Biochemist: The target is a YCII-related domain-containing protein from core chlorophytes, possibly just one domain of it, and the binder is an 89-residue minibinder.

Target: MASAAAAPPPTKYFLLEYKYVPDILEKRGPFRAAHIEGAKKQAEAGKMVLGGAFGESPEGALFVFRDTTAEEVEKFVQADPYVQNGLVPSWKIKPYAVVVGPHA

Starting binder: GPPLPPPEALKRFAAAYMRASRRYLQALEGTGYRREFAREADRIGDRIGRRIMRRLGRRTRRELERLLRELDREARRVAERLLRRHRHR

Computed backbone of the complex, before any changes:
């Protein structure tokens, strides 16, 4: 080992949760491609580990961000056409601790 | 050239989608098939939306109108299929 330099700082993660309007499937169609493209850009930049929808309707979405700040996650939210067009009546951003899995 | 600006193209797509969705969901009122239609409409919107996004900023008004007519045609086909299924139950 040529170097025992200090360990890199722990990766900071944030959880973003959306709640969708009940009729999301009737409304999201025109915005979905742009919404997905925004998420893909975050993933390509190494900033999003996981993104998906949950629930039968679906009820909402869950995104796990890494190497970022709450402010940057807020910028993603404000740029999302789902949010801009009223499909996401509420959302939460929380620091997230990863304790198991390939990202721990 | 005369491609549509991206915000205008997306506005036209959204308007066409909402018109078709409203029309065919209304036609399916009382049938029990509105949720199935919504799932199919979502698939149609996703497919057409990806095609629009792939060439966003390069599509002319005429090309976009062609895609939006395809959106309505596919939605109508689904609605008509579900109405026939309802009548034959």
């Amino acid at each position: 080992m040529a170097s025992a330099a200090a360990a890199p700082p722990p990766t900071k993660y944030f959880l973003l949760e959306y709640k969708y309007v009940p009729d999301i499937l009737e409304k999201r169609g025109p915005f979905r491609a742009a919404h997905i493209e925004g998420a893909k850009k975050q993933a390509e930049a190494g900033k999003m580990v996981l993104g998906g929808a949950f629930g039968e309707s679906p009820e909402g979405a869950l995104f796990v961000f890494r190497d970022t700040t709450a402010e940057e996650v807020e910028k993603f939210v404000q740029a999302d056409p789902y949010v801009q067009n009223g499909l996401v009546p509420s959302w939460k951003i929380k620091p997230y601790a990863v304790v198991v899995g390939p990202h721990a | 050239g005369p491609p549509l600006p991206p915000p205008e193209a997306l506005k036209r797509f959204a308007a066409a989608y909402m018109r078709a969705s409203r029309r065919y969901l209304q036609a399916l009122e009382g049938t029990g098939y509105r949720r199935e239609f919504a799932r199919e409409a979502d698939r149609i919107g996703d497919r057409i939306g990806r095609r629009i996004m792939r060439r966003l900023g390069r599509r002319t008004r005429r090309e976009l109108e062609r895609l939006l007519r395809e959106l309505d045609r596919e939605a109508r086909r689904v609605a008509e299929r579900l109405l026939r299924r309802h009548r034959h139950r």

Where do they meet?

Structural biologist: Along a helical stretch of the target, where G29, P30 and A33 offer a surface of small residues beside the hydrophobic L25 and the charged E26, R28 and R32. The binder lays its first two helices against it. All structures and outcomes here are computed rather than measured, reflecting how a predictive model rates each variant's interface. Each trial modifies the best design so far, the incumbent.

Biochemist: How does Y17L/D42N/G49M fare?

Structural biologist: It is predicted to be severely damaging. Binder Y17 lies over target G29 and P30 and hydrogen-bonds to the backbone of target L25, while binder D42 pairs with target R28. Leucine lacks the hydroxyl, asparagine lacks the charge, and methionine adds bulk near target A33. Any could matter, but the variant cannot be placed reliably.

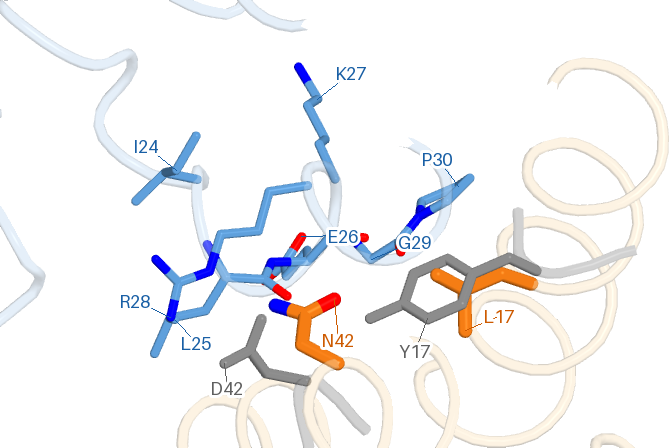
D42N and Y17L are overlaid on the earlier pose near target L25, R28, G29 and P30, with old side chains gray, new ones orange and target residues blue. These views use one predicted model apiece and draw its polar contacts as dashes; the text follows the consensus of the predictions, so the two can differ.

Biochemist: What about A14F/M18A/M53R?

Structural biologist: It underperforms badly in silico, with no dependable pose. In the incumbent, A14 sits against target P30 and F31, M18 against target K27, and M53 against target A33 and A34. Phenylalanine may crowd the first spot, while the other substitutions give up methionine's nonpolar packing.

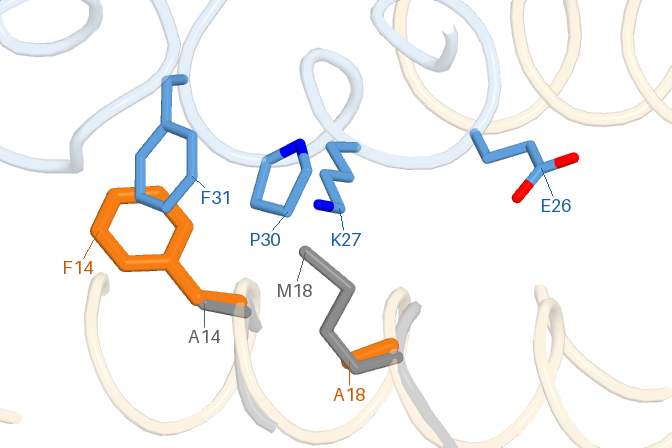
A14F and M18A are overlaid on the earlier pose beside target K27, P30 and F31.

Biochemist: And Y17R/S21D/R61E?

Structural biologist: This is predicted to be strongly advantageous and becomes the incumbent. Binder R17 still covers target G29 and P30, D21 grazes both along with target E26, and position 61 makes no lasting contact. The pose shifts: binder F13 moves from target P30 to A33, binder M18 from target K27 to P30, and binder A38 gains target L25, while binder A14 loses target F31. The benefit may lie in this reseating, though no single substitution can claim it.

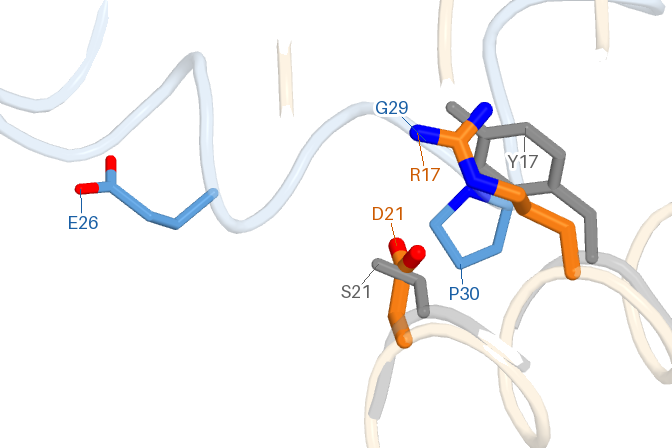
Y17R and S21D appear near target E26, G29 and P30, with the old binder overlaid on the new pose.

Biochemist: What does R22K/A27L/R35K do?

Structural biologist: It is predicted to be tolerated, with essentially no change, so the incumbent stays. Binder position 35 keeps its packing against target L25 and trades a hydrogen bond to the backbone of target S57 for a salt bridge with target E26, perhaps an even exchange. Positions 22 and 27 have no consistent target partner.

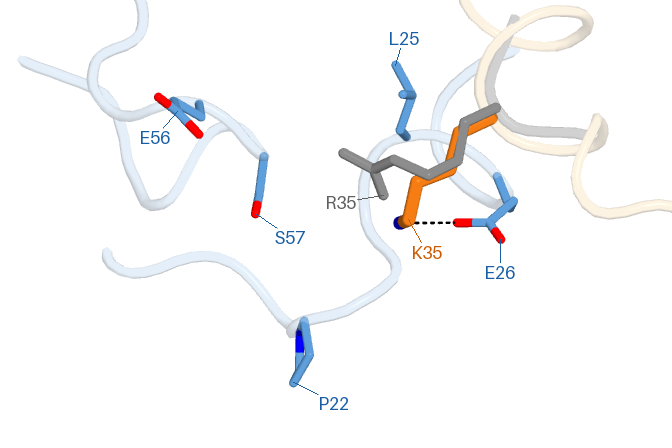
R35K is shown with target L25, E26 and S57.

Biochemist: How about L4P/A14F?

Structural biologist: The prediction is heavy damage, with the binder's placement uncertain. Binder L4, in a loop, rests on target E37, and proline would shorten its reach and constrain the backbone. Binder A14 only brushes target P30. A14F has now featured in two poor variants, which suggests crowding without isolating it.

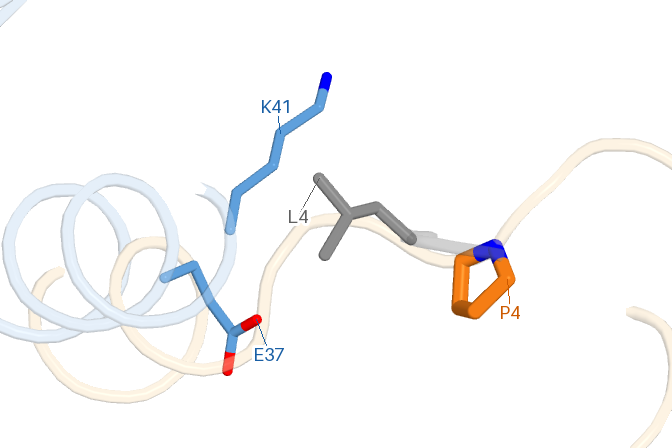
L4P is overlaid on the earlier pose near target E37 and K41.

Biochemist: What happens with D21F/R50A?

Structural biologist: It greatly underperforms in silico and yields no trustworthy complex. Binder D21 lightly touches target E26, G29 and P30, and R50 just reaches target K40. Such faint contacts explain little, although a phenyl ring may not fit where aspartate does.

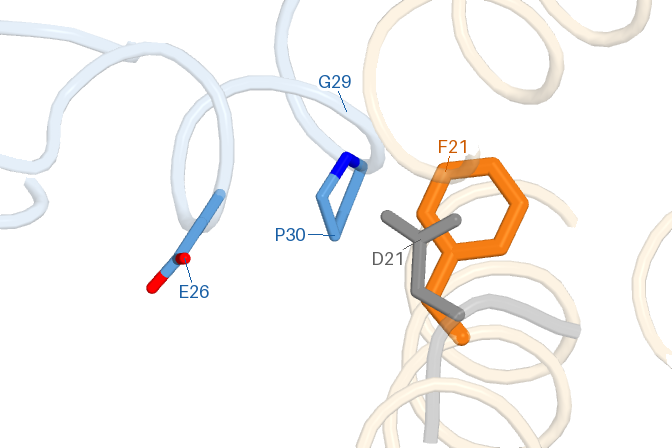
D21F is shown beside target E26, G29 and P30.

Biochemist: And the trial with Q26R/R35K/L56E?

Structural biologist: It outperforms the incumbent in silico, and all three substitutions carry forward. Binder K35 again bridges to target E26 while lying against target L25. Binder positions 26 and 56 make no stable contact before or after. Since R35K also appears in a neutral trial, that salt bridge alone does not explain the gain.

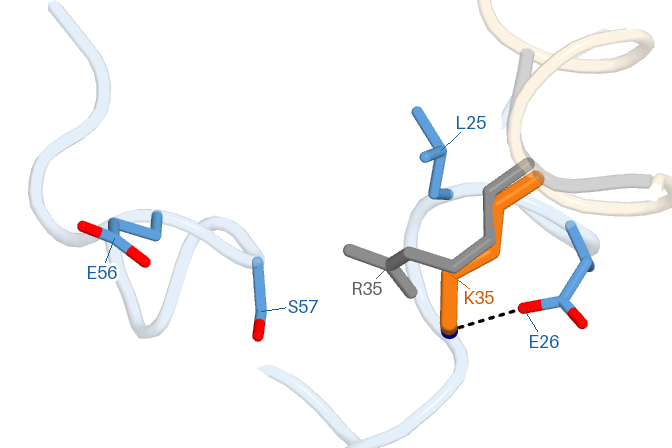
R35K appears among target L25, E26, E56 and S57.

Biochemist: What comes of M18A/G49S?

Structural biologist: The pair is predicted to be advantageous and gives the new incumbent. Binder A18 keeps methionine's contact with target P30 but lets go of target F31, and S49 now skims target A33. A compact side chain may sit more easily against the proline, or replacing glycine may steady the second helix.

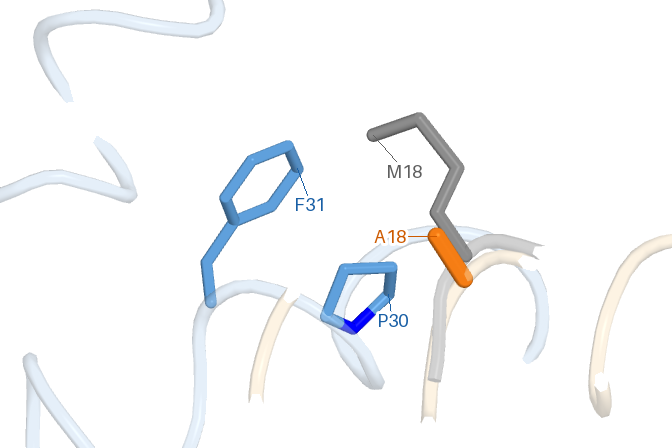
M18A is shown against target P30 and F31.

Biochemist: At those same positions, what about A18I/S49M?

Structural biologist: It underperforms by a wide margin in silico. Binder I18 still meets target P30, and M49 packs more fully against target A33, so lost contacts are not the explanation. Isoleucine's branching near the backbone may suit this helix less than alanine or methionine does, but M49 could equally be responsible.

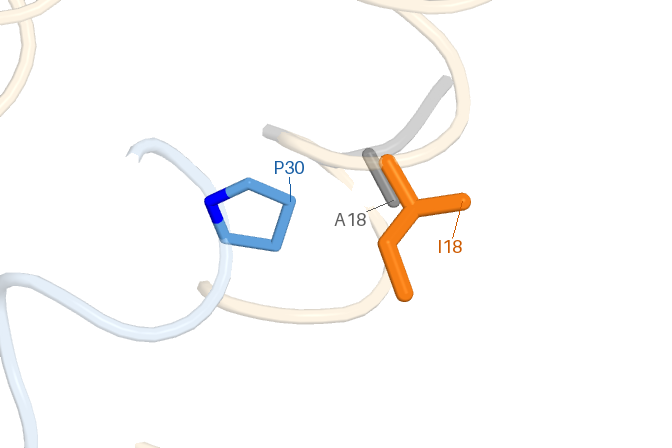
A18I is shown next to target P30.

Biochemist: How does F13A/R17F/R34E do?

Structural biologist: It is predicted to be very damaging, and the pose is unresolved. Alanine removes the ring that binder F13 sets on target A33, and phenylalanine replaces the flexible arginine over target G29 and P30. Binder position 34 also turns negative near target E26, which could cause repulsion.

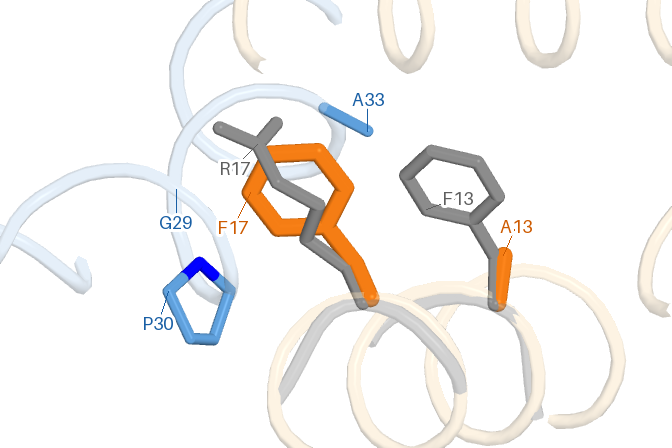
R17F and F13A are overlaid on the earlier pose by target G29, P30 and A33.

Biochemist: And K35Q/D42F/M53R?

Structural biologist: In silico it underperforms drastically, without a credible placement. Neither glutamine nor phenylalanine can keep the salt bridges from binder K35 to target E26 and from binder D42 to target R28, a plausible cost. Arginine might pair with target E37, where binder M53 rests, but no rescue is apparent.

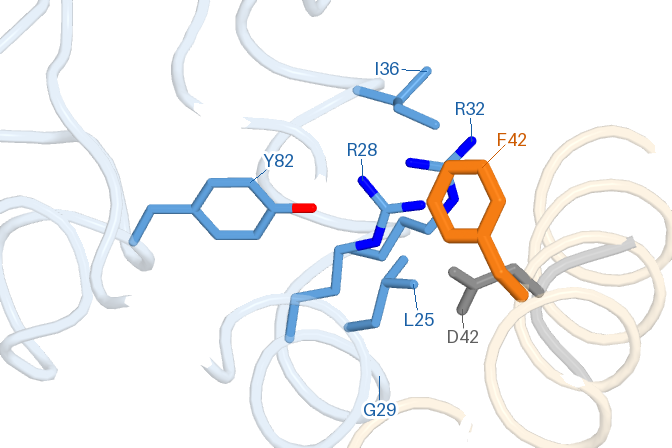
D42F is overlaid on the earlier pose near target L25, R28 and R32.

Biochemist: What is the outcome for R17Y/K35R/R50F?

Structural biologist: It is predicted to be damaging. Binder Y17 covers target G29 and P30 as arginine does, position 50 stays out of contact, and R35 retains target L25 but loses the bridge to target E26. Binder R34 takes up that bridge, and binder A14 and A38 gain packing, so the contacts do not clearly account for the decline.

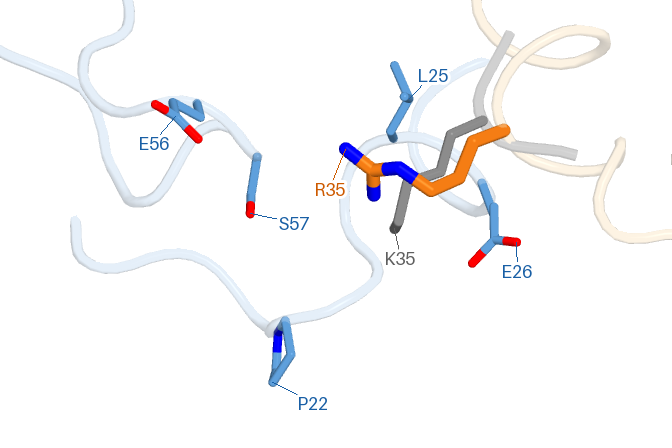
K35R is shown with target L25, E26, E56 and S57.

Biochemist: What about A18G/K35W/D46N?

Structural biologist: Severe damage is predicted, and no reliable arrangement emerges. The variant removes the charges that pair binder K35 with target E26 and binder D46 with target R32. Glycine also drops the methyl group touching target P30 and may loosen the first helix.

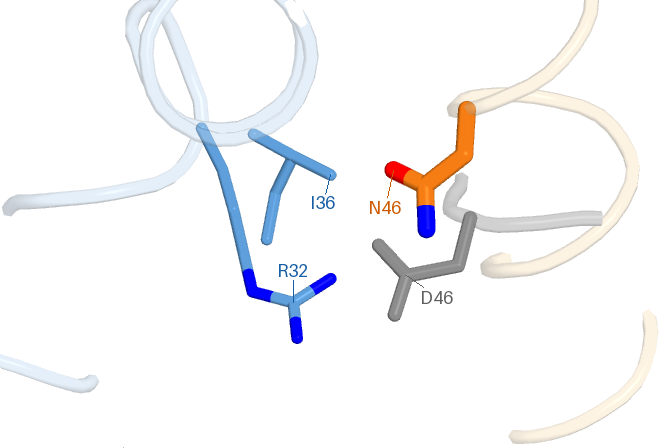
D46N appears beside target R32 and I36.

Biochemist: How does K35R/A38K/D46E compare?

Structural biologist: It underperforms sharply in silico, leaving the new contacts unknown. Binder positions 35 and 46 keep their charges, but longer side chains may misalign with target E26 and R32. Alternatively, lysine may be too large where binder A38 nestles against target L25.

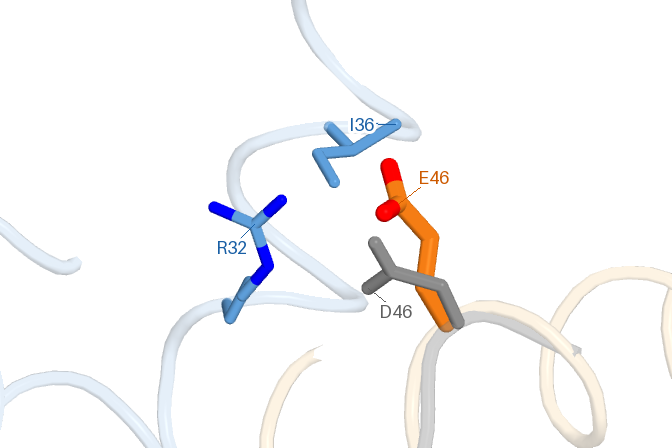
D46E is overlaid on the earlier pose near target R32 and I36.

Biochemist: And F13L/A18M/D42E?

Structural biologist: That set is predicted to be damaging. Binder E42 bridges to both R28 and R32 of the target, M18 regains target F31, and D46 adds packing on target R32. However, binder L13 hardly reaches target A33, and K35 loses its bridge to target E26. Those losses may outweigh the additions.

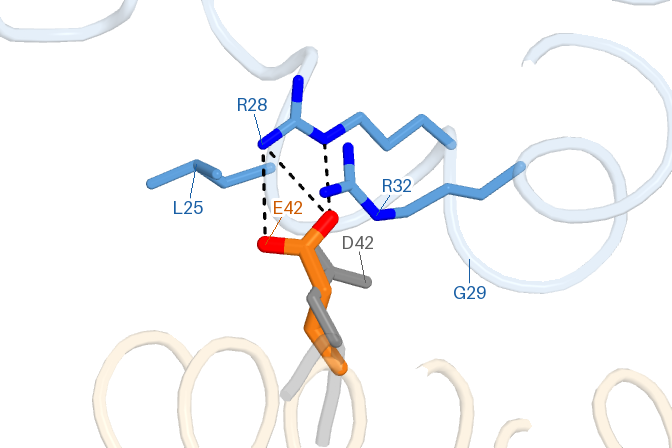
D42E is shown with target L25, R28, G29 and R32.

Biochemist: What does D21Q/R55F give?

Structural biologist: A variant that greatly underperforms in silico. Binder D21 only grazes target G29 and P30, whereas Q21 hydrogen-bonds to the backbone of target E26. Loop position 55 has no steady partner either way. The contacts leave this result unexplained.

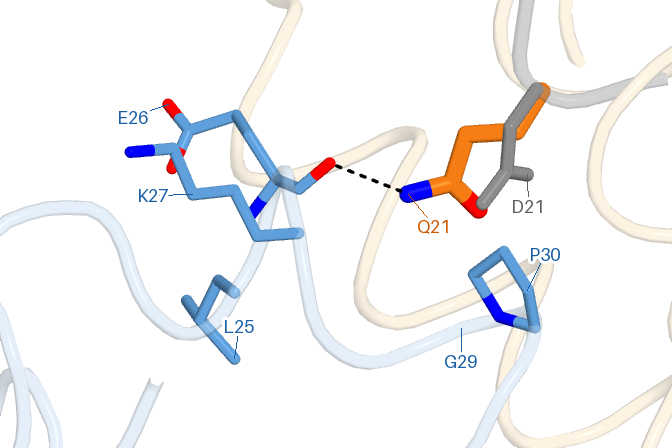
D21Q appears near target E26, G29 and P30.

Biochemist: How about D21F/R34Q/M53E?

Structural biologist: It is predicted to be highly damaging, with no convincing pose. Glutamate brings a negative charge to where binder M53 leans on target E37, so repulsion is plausible. The variant also repeats the bulky ring at position 21 and removes a positive charge near target E26.

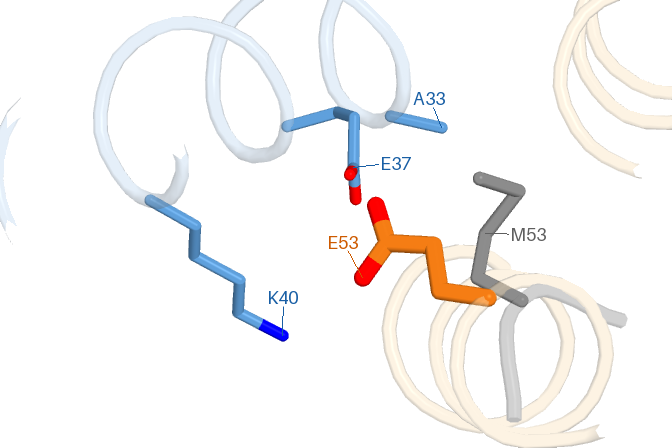
M53E is overlaid on the earlier pose by target A33, E37 and K40.

Biochemist: What happens with L10D/A18I?

Structural biologist: It underperforms heavily in silico. Binder L10 lies against target A33 and E37, but D10 holds neither, possibly repelled by that glutamate. The binder adopts a different pose, with I18 against target K27 and P30. Both trials containing A18I fare poorly, though neither tests it alone.

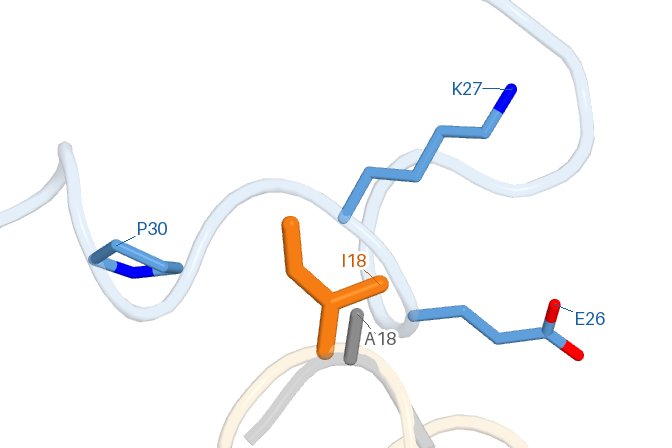
A18I appears near target E26, K27 and P30, with the old binder overlaid on the new pose.

Biochemist: And D21K/R39N/R50Q?

Structural biologist: This is predicted to be strongly damaging, and its placement is doubtful. Binder R39 lies along target L25 and hydrogen-bonds to the backbone of target E56, in a loop that asparagine is probably too short to reach. D21K reverses a charge near target G29 and P30, while binder R50 has no persistent contact to lose.

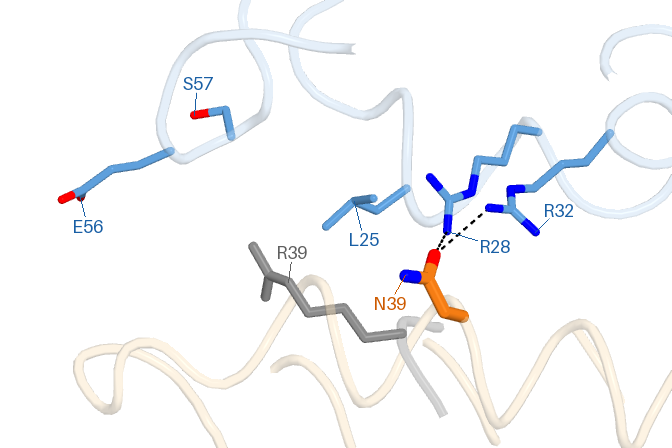
R39N is shown with target L25, E56 and S57.

Biochemist: Which design is best overall?

Structural biologist: The one carrying Y17R/M18A/S21D/Q26R/R35K/G49S/L56E/R61E. It far outperforms the start in silico, and its interface is predicted with confidence.

Final binder: GPPLPPPEALKRFAAARARADRRYLRALEGTGYRKEFAREADRIGDRISRRIMRREGRRTERELERLLRELDREARRVAERLLRRHRHR

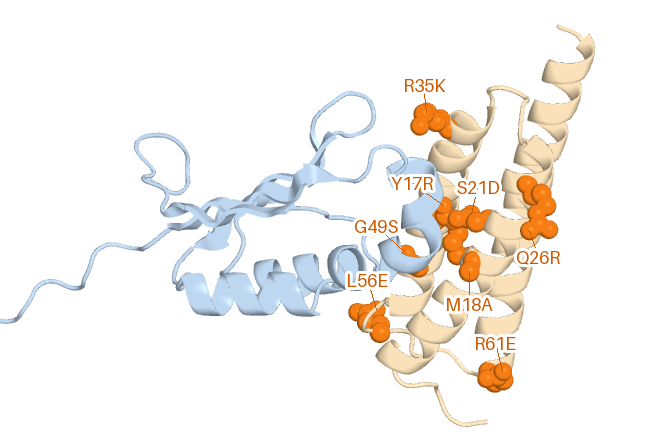
The whole final complex shows the target in pale blue and the binder in pale orange, with side chains that differ from the start as orange spheres.

Biochemist: So what does this target want from a binder?

Structural biologist: On the binder's first helix, the predictions favor close packing: hydrophobic L10 and F13 on target A33, the long R17 across target G29 and P30, a small A18 against that proline, and binder L25 against target E26. Aspartate is favored at binder position 21 despite its faint contacts.

On the second helix, they favor complementary charges, with binder K35, D42 and D46 facing target E26, R28 and R32 respectively. Binder A38 and R39 pack around target L25, the arginine also reaching the target's loop backbone, and the uncharged M53 rests on target E37.

They disfavor variants that neutralize or lengthen those salt-bridging side chains, put acids near target E37, or place bulky residues at binder positions 14, 21 or 38 or isoleucine at 18. Because every trial combines substitutions, these preferences are inferences, and extra contacts alone do not ensure better predicted binding.